User: What surface of the bacterial regulatory protein RecX does this minibinder cover?
Target: MSEADKARQALYATVTRQIESNTPPAAGKAMKRLREKGYSDEQAMGLIAAALSHEMTTVMKSGTTYNAARYAKSLDRLPKLPWSKA
Starting binder: SEFEEALEELYEFFFEELVKRGFSKEEAEKFLKEKIEAILKEIKEFKERGGVSEEEIELKHAMNLATFQFAVFKAIKKKEEEEQ

Folding the sequences together gives this model.
């Protein structure tokens, strides 16, 4: 299994744990909302993973700590991606 | 493209971060370039399947960017564990 495959699996496992634990509640809400909009489970998982990864990079760039409200806001905006300017 | 610009911005940022954390410049460059090359190949092959929409391509972009970022996070975490 390639390193890219291992990274993807770990990322999706993290997202799955957030949804199953309802922590943050926005993760489960996003999954439900995206399914209702017609996204497949795989597409919805990928979008949530994108929001998580972006938040982690933002923490690294800014030197700030994790911001639960910011992460929840990015989840609420899906399928609009947090780096998109459109 | 916005996707390629995003990859370039992440490359520049992560290169500096990896070097700060003890990777040599050669190691950092190789790691990041190999990941980016794999991503670009996957995107090209996905587009060549035919019958893919613009939205599906944008989703594939997002998923690959997410995986790229997480691969860097894993590499950094592994390096930190080696220093403990």
């Amino acid at each position: 299994m390639s390193e890219a495959d291992k990274a993807r699996q770990a990322l999706y496992a993290t997202v799955t744990r957030q949804i199953e634990s309802n922590t943050p509640p926005a993760a489960g809400k996003a999954m439900k909302r995206l399914r209702e909009k017609g996204y497949s489970d795989e597409q919805a998982m990928g979008l949530i993973a994108a929001a998580l990864s972006h938040e982690m990079t933002t923490v690294m760039k800014s030197g700030t700590t994790y911001n639960a409200a910011r992460y929840a806001k990015s989840l609420d905006r899906l399928p609009k991606l947090p780096w998109s300017k459109a | 493209s916005e996707f390629e610009e995003a990859l370039e911005e992440l490359y520049e940022f992560f290169f500096e971060e990896l070097v700060k954390r003890g990777f040599s410049k050669e190691e950092a460059e190789k790691f990041l370039k190999e990941k980016i090359e794999a991503i670009l190949k996957e995107i090209k092959e996905f587009k060549e399947r035919g019958g893919v929409s613009e939205e599906e391509i944008e989703l594939k972009h997002a998923m690959n960017l997410a995986t790229f970022q997480f691969a860097v996070f894993k590499a950094i975490k592994k390096k930190e564990e080696e220093e403990q």

Advisor: A mostly helical face, running from the target's A7, R8 and L11 across L47, A50, M56 and M60, with loop residues Y39, L81 and W83 alongside. The binder's third helix makes most of the contacts, helped by its first. All structures and binding changes here are computational predictions, not observations. Mutations are always in the binder, and the residues they touch are the target's.

User: The first trial combines L59F, F70H and K74W. L59 rests against Y39, Q43 and L47, F70 against A7, A10, L11 and M56, and K74 against A7. What happens?

Advisor: It underperforms badly in silico. F59 keeps the same partners and W74 adds contacts, including a hydrogen bond to E3, but H70 loses A10. Polar histidine may suit that nonpolar patch poorly, though the mutations cannot be separated.

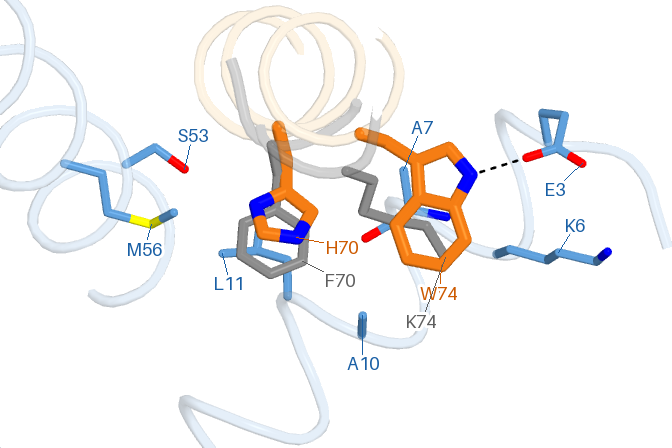
F70H and K74W near the target's E3, A7, A10 and L11, with old side chains gray, new ones orange and target residues blue. Throughout, dashed lines are the polar contacts of just the one model drawn; the text counts only contacts that most of the models share.

User: What about L59W alone, at that same Y39, Q43 and L47 site?

Advisor: It is a poorer predicted binder. W59 touches E42 and hydrogen-bonds to Q43's backbone but leaves Y39 and L47, so the ring is probably too bulky. A new salt bridge from binder K35 to target E3 does not compensate.

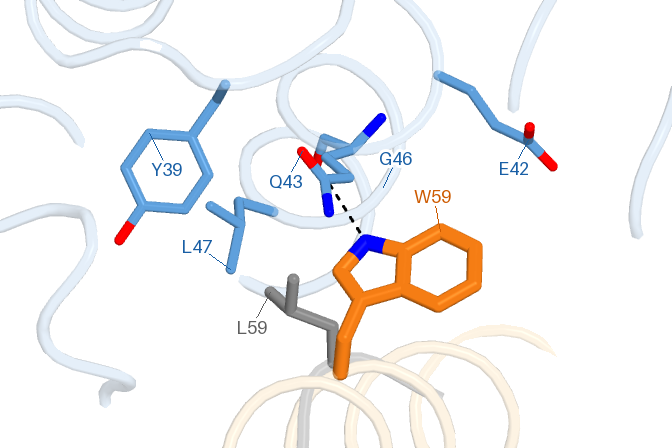
L59W with the target's Y39, E42, Q43 and L47.

User: E55 touches and hydrogen-bonds to Y39. How does E55R fare?

Advisor: Predicted binding is essentially unchanged, so the starting design stays. Arginine still lies against Y39 without the hydrogen bond, suggesting that this bond is dispensable.

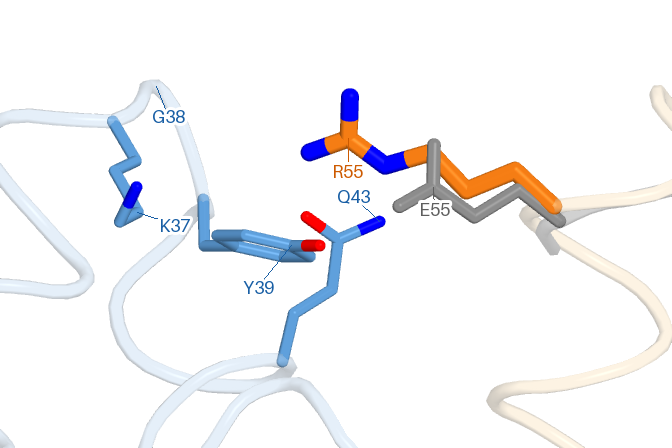
E55R beside the target's Y39 and Q43.

User: And F73K, where the ring covers M56, T57 and M60?

Advisor: It is predicted to diminish binding sharply, and the complex cannot be modelled reliably. Burying a charge between methionines is the likely cost.

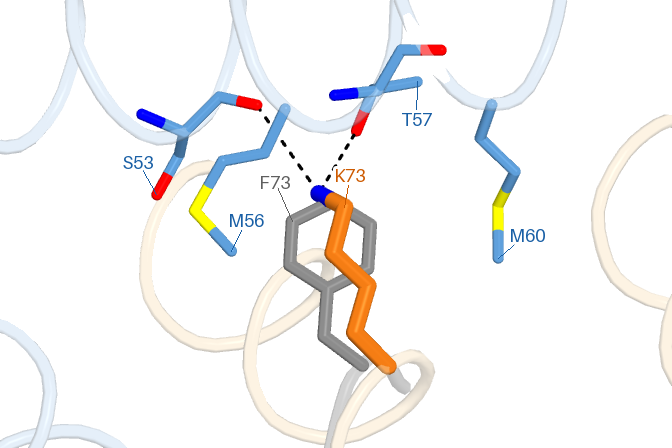
F73K with the target's M56, T57 and M60.

User: Next come F13M, A66N and I76G. F13 touches M60 and K61, I76 touches M60, and A66 sits against A49 and A50, its backbone hydrogen-bonded to S53.

Advisor: This is a far poorer predicted binder, again with no trustworthy placement. Asparagine may crowd alanine's tight space, while glycine removes a side chain and can weaken the helix. No single cause is isolated.

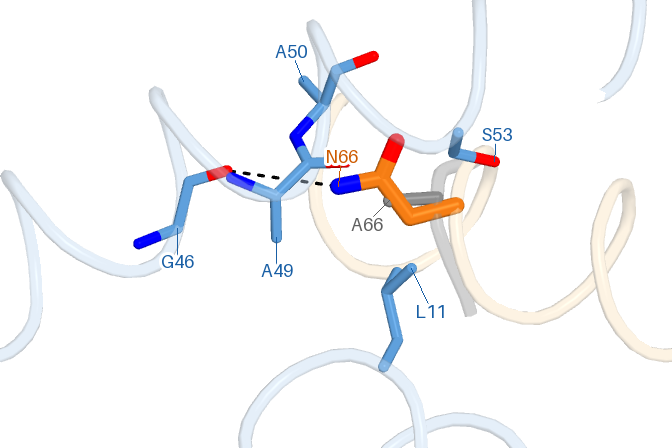
A66N among the target's A49, A50 and S53.

User: E17 also lies against M60. What does E17L do?

Advisor: It underperforms in silico. Leucine still touches M60, but the binder's F14 and I76 no longer do, so it may disturb its neighbors' packing.

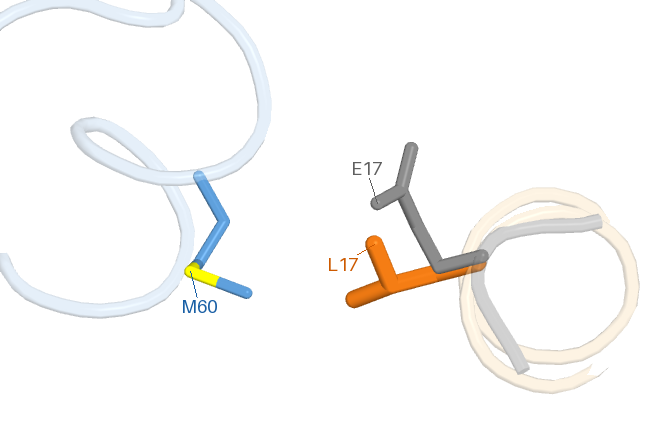
E17L next to the target's M60.

User: A6 has no consistent contact with the target. How about A6E?

Advisor: It is predicted to boost binding and becomes the best design so far. The longer side chain reaches W83, probably laying its methylene groups against the ring.

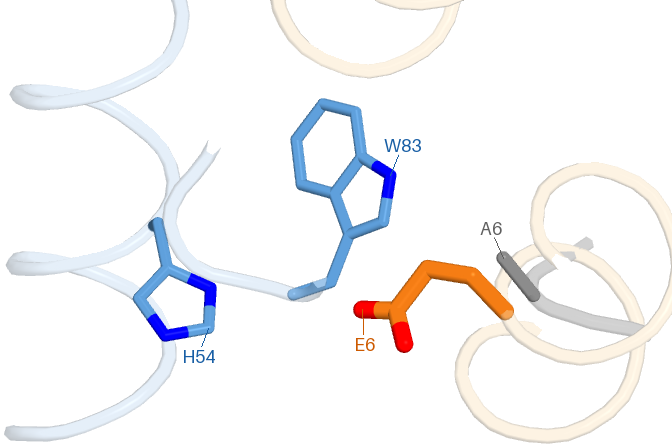
A6E near the target's H54 and W83.

User: On that background, what about L59I, T67D and K74L? L59 meets Y39, Q43 and L47, T67 touches R8, and K74 only grazes A7 and A10.

Advisor: The combination outperforms the A6E design in silico, and all three mutations carry forward. I59 keeps the same partners, D67 forms a salt bridge with R8, and L74 settles against A7. Charge pairing and nonpolar packing could both help, but their shares are unknown.

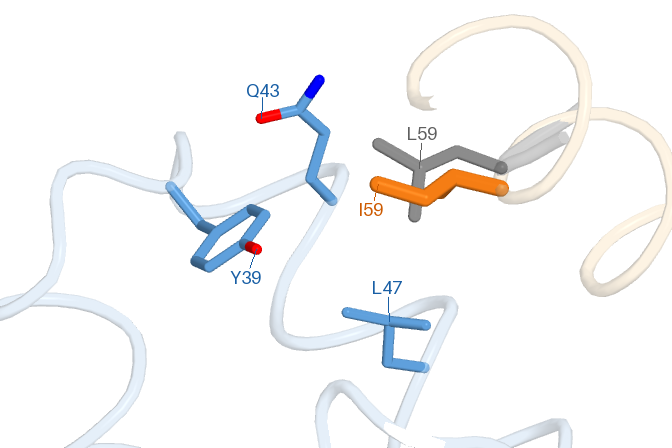
L59I with the target's Y39, Q43 and L47.

User: Now L65G, F70L and L74F. L65 touches W83, F70 covers A7, A10, L11 and M56, and L74 touches A7.

Advisor: Together they are predicted to diminish binding. G65 gives up W83, L70 loses A10 and M56, and the backbone bond from binder A66 to target S53 disappears. These losses seem to outweigh gains such as F74 reaching E3.

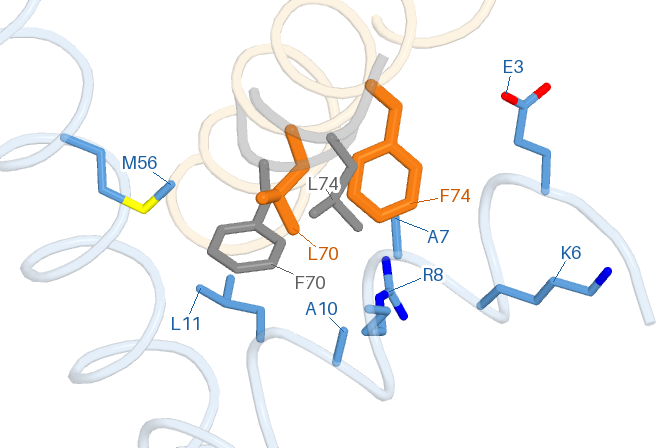
F70L and L74F near the target's E3, A7, A10, L11 and M56.

User: What of F14R, D67E and L74W? F14 lies over T57 and M60, D67 pairs with R8, and L74 meets A7.

Advisor: The result is a much poorer predicted binder than the best design so far. Hydrogen bonds form from R14 to T57, E67 to Y12 and W74 to E3. However, the R8 salt bridge and position 14's nonpolar packing are gone, and those may matter more.

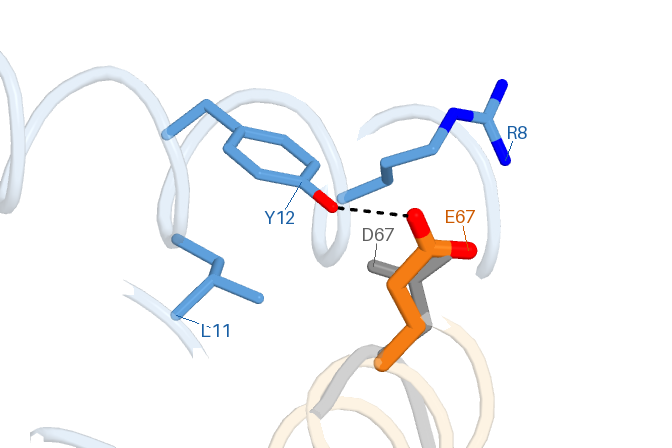
D67E with the target's R8, L11 and Y12.

User: Then K44E, M63K and F73L? K44 has no lasting target contact, M63 touches G46, and F73 spans S53, M56, T57 and M60.

Advisor: It performs about equally in silico and is not kept. E44 stays off the target, K63 adds a salt bridge to E42, and L73 holds only M56 and M60. A gain may offset a loss, or each change may be nearly neutral.

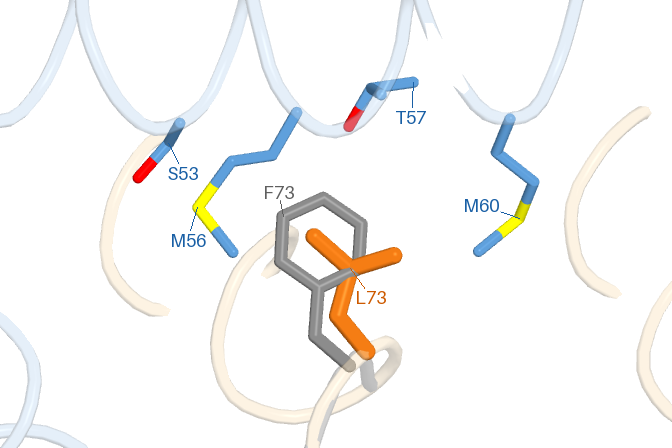
F73L with the target's S53, M56, T57 and M60.

User: How do K35Y, I59M and D67L fare? K35 just brushes A4, I59 contacts Y39, Q43 and L47, and D67 bridges to R8.

Advisor: Binding is predicted to diminish greatly. Y35 remains marginal, M59 loses Y39, and L67 touches R8 but cannot pair with its charge. Either loss could contribute.

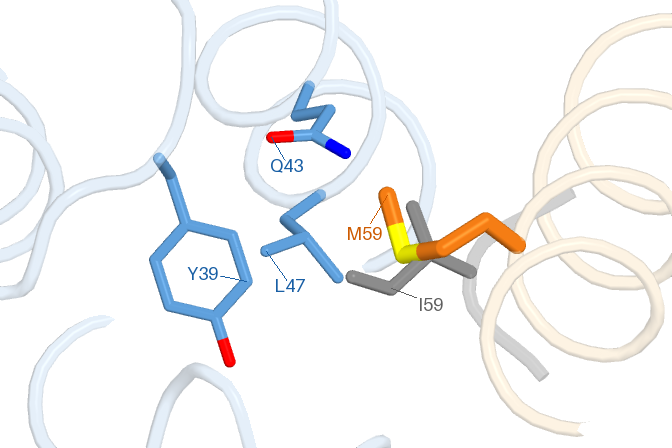
I59M beside the target's Y39, Q43 and L47.

User: Consider F13G, F14Y and D67E. F13 covers M60 and K61, F14 covers T57 and M60, and D67 pairs with R8.

Advisor: This underperforms by a wide margin in silico. E67 retains the salt bridge this time and Y14 hydrogen-bonds to T57, but G13 hardly reaches K61, and binder Q69 loses its T57 bond. Removing the F13 ring is a plausible cause, though untested alone.

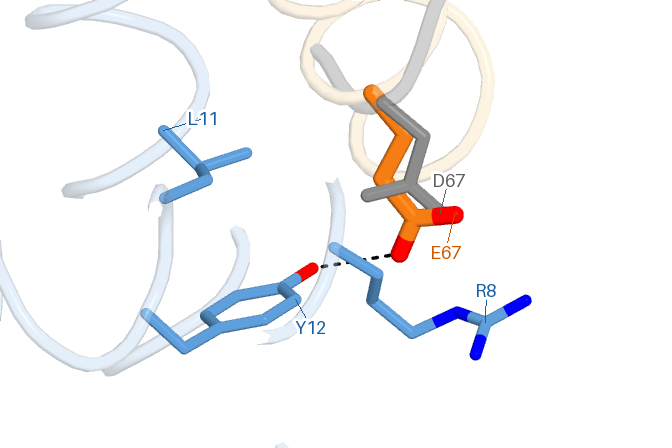
D67E near the target's R8 and Y12.

User: And F13L, E56R and L65Y? F13 meets M60 and K61, E56 skims Q43, and L65 rests on W83.

Advisor: That makes a poorer predicted binder. Y65 keeps W83, adds A50 and hydrogen-bonds to H54, while R56 has no stable contact. L13 loses M60, and binder A66 loses its S53 bond, perhaps because tyrosine nudges the helix.

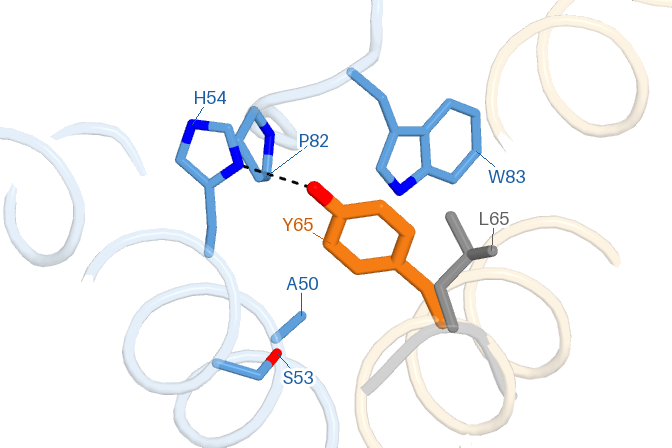
L65Y among the target's A50, H54 and W83.

User: What about F13L, F14S and F70D? The first two rings share M60, while F70 covers A7, A10, L11 and M56.

Advisor: They are predicted to diminish binding severely, leaving no dependable model of the complex. Stripping out these rings and putting a charge on a nonpolar patch probably undermines the interface's core.

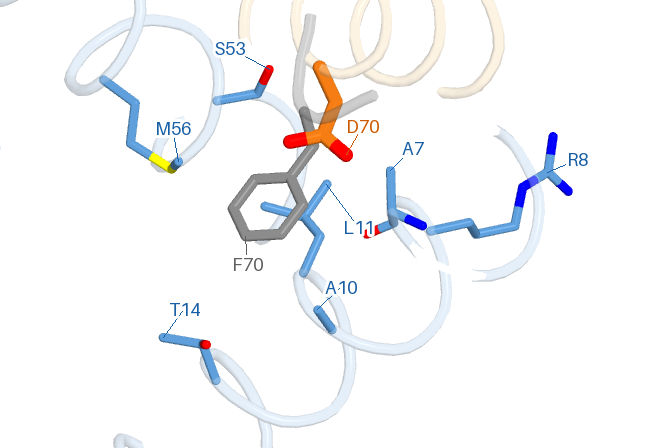
F70D with the target's A7, A10, L11 and M56.

User: How does F73I do alone, replacing the ring over S53, M56, T57 and M60?

Advisor: It is a better predicted binder and becomes the best design so far. I73 keeps M56, T57 and M60, while binder F13 gains T57 and binder F14 loses M60. The compact, branched side chain may let its neighbors fit better, though the contacts alone do not explain the gain.

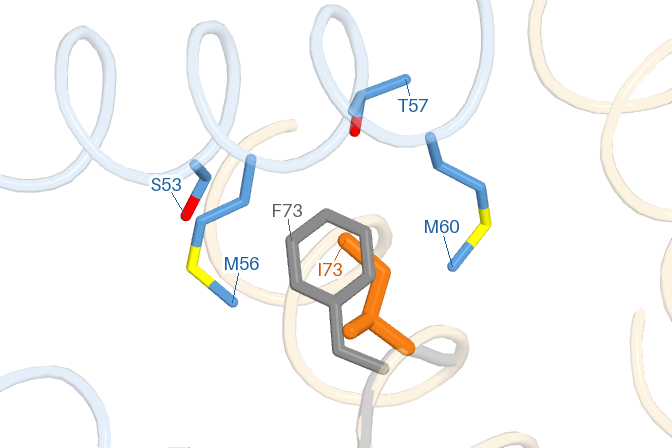
F73I against the target's M56, T57 and M60.

User: From there, what about E6M, M63N and F70M? E6 touches W83, M63 touches G46, and F70 covers A7, A10, L11 and M56.

Advisor: The variant underperforms in silico. M6 and M70 keep the same partners, but N63 scarcely reaches G46, and binder A66 loses A49 and its S53 bond. The third helix may sit less snugly.

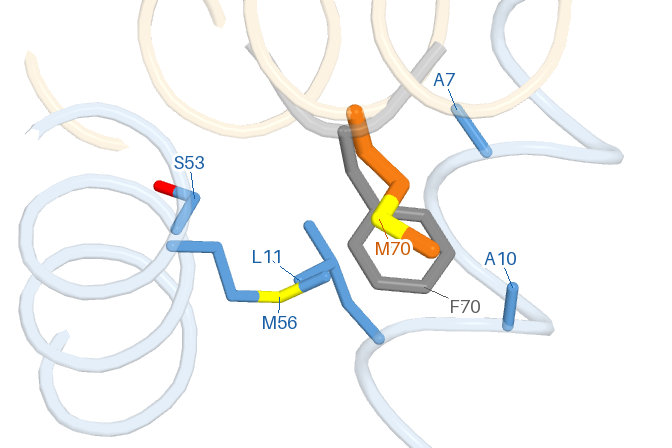
F70M with the target's A7, A10, L11 and M56.

User: Q69 lies against S53 and hydrogen-bonds to T57. What does Q69I do?

Advisor: It is predicted to diminish binding. Isoleucine keeps S53 but cannot make the hydrogen bond, which probably helps align the helix. Nearby, binder F13 loses T57 and binder I76 loses M60, although binder F14 regains M60.

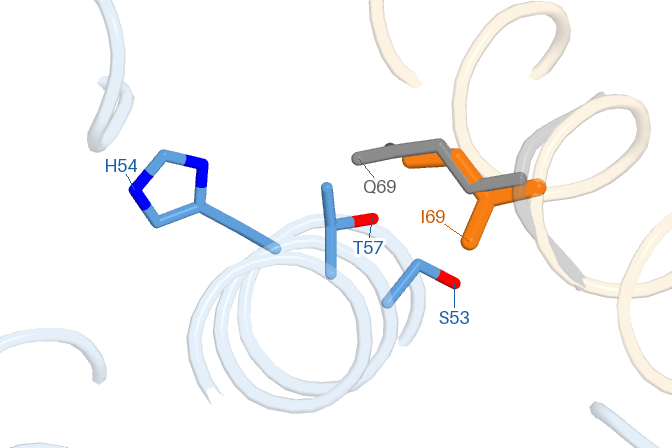
Q69I beside the target's S53 and T57.

User: Which design is best overall?

Advisor: The one carrying A6E, L59I, T67D, F73I and K74L. It is a far better predicted binder than the start, with a confidently modelled interface.
Final binder: SEFEEELEELYEFFFEELVKRGFSKEEAEKFLKEKIEAILKEIKEFKERGGVSEEEIEIKHAMNLADFQFAVILAIKKKEEEEQ

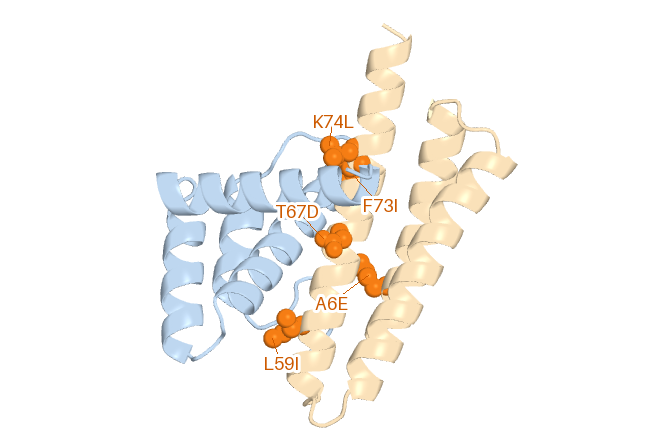
The final complex, with the target pale blue, the binder pale orange and the side chains that differ from the start as orange spheres.

User: So what does this target want from a binder?

Advisor: The predictions favor a nonpolar core along the binder's third helix. That means phenylalanine at 70 over the target's A7, A10, L11 and M56, isoleucine at 73 against M56, T57 and M60, and a medium branched side chain at 59 by Y39 and L47. The binder's F13, F14 and I76 complete the cover around T57 and M60, and its small A66 fits against A49 and A50.

Around this core, the favored design has glutamine at 69 bonding to T57, aspartate at 67 pairing with R8, leucine at 74 on A7, and glutamate at 6 and leucine at 65 on W83. Position 55 accepts either charge.

The predictions argue against lysine at 73, tryptophan at 59, leucine at 17 and isoleucine at 69, each tried alone. Evidence from combined mutations also cautions against polar residues at 70, shrinking the rings at 13 and 14, and trading nonpolar packing for extra hydrogen bonds.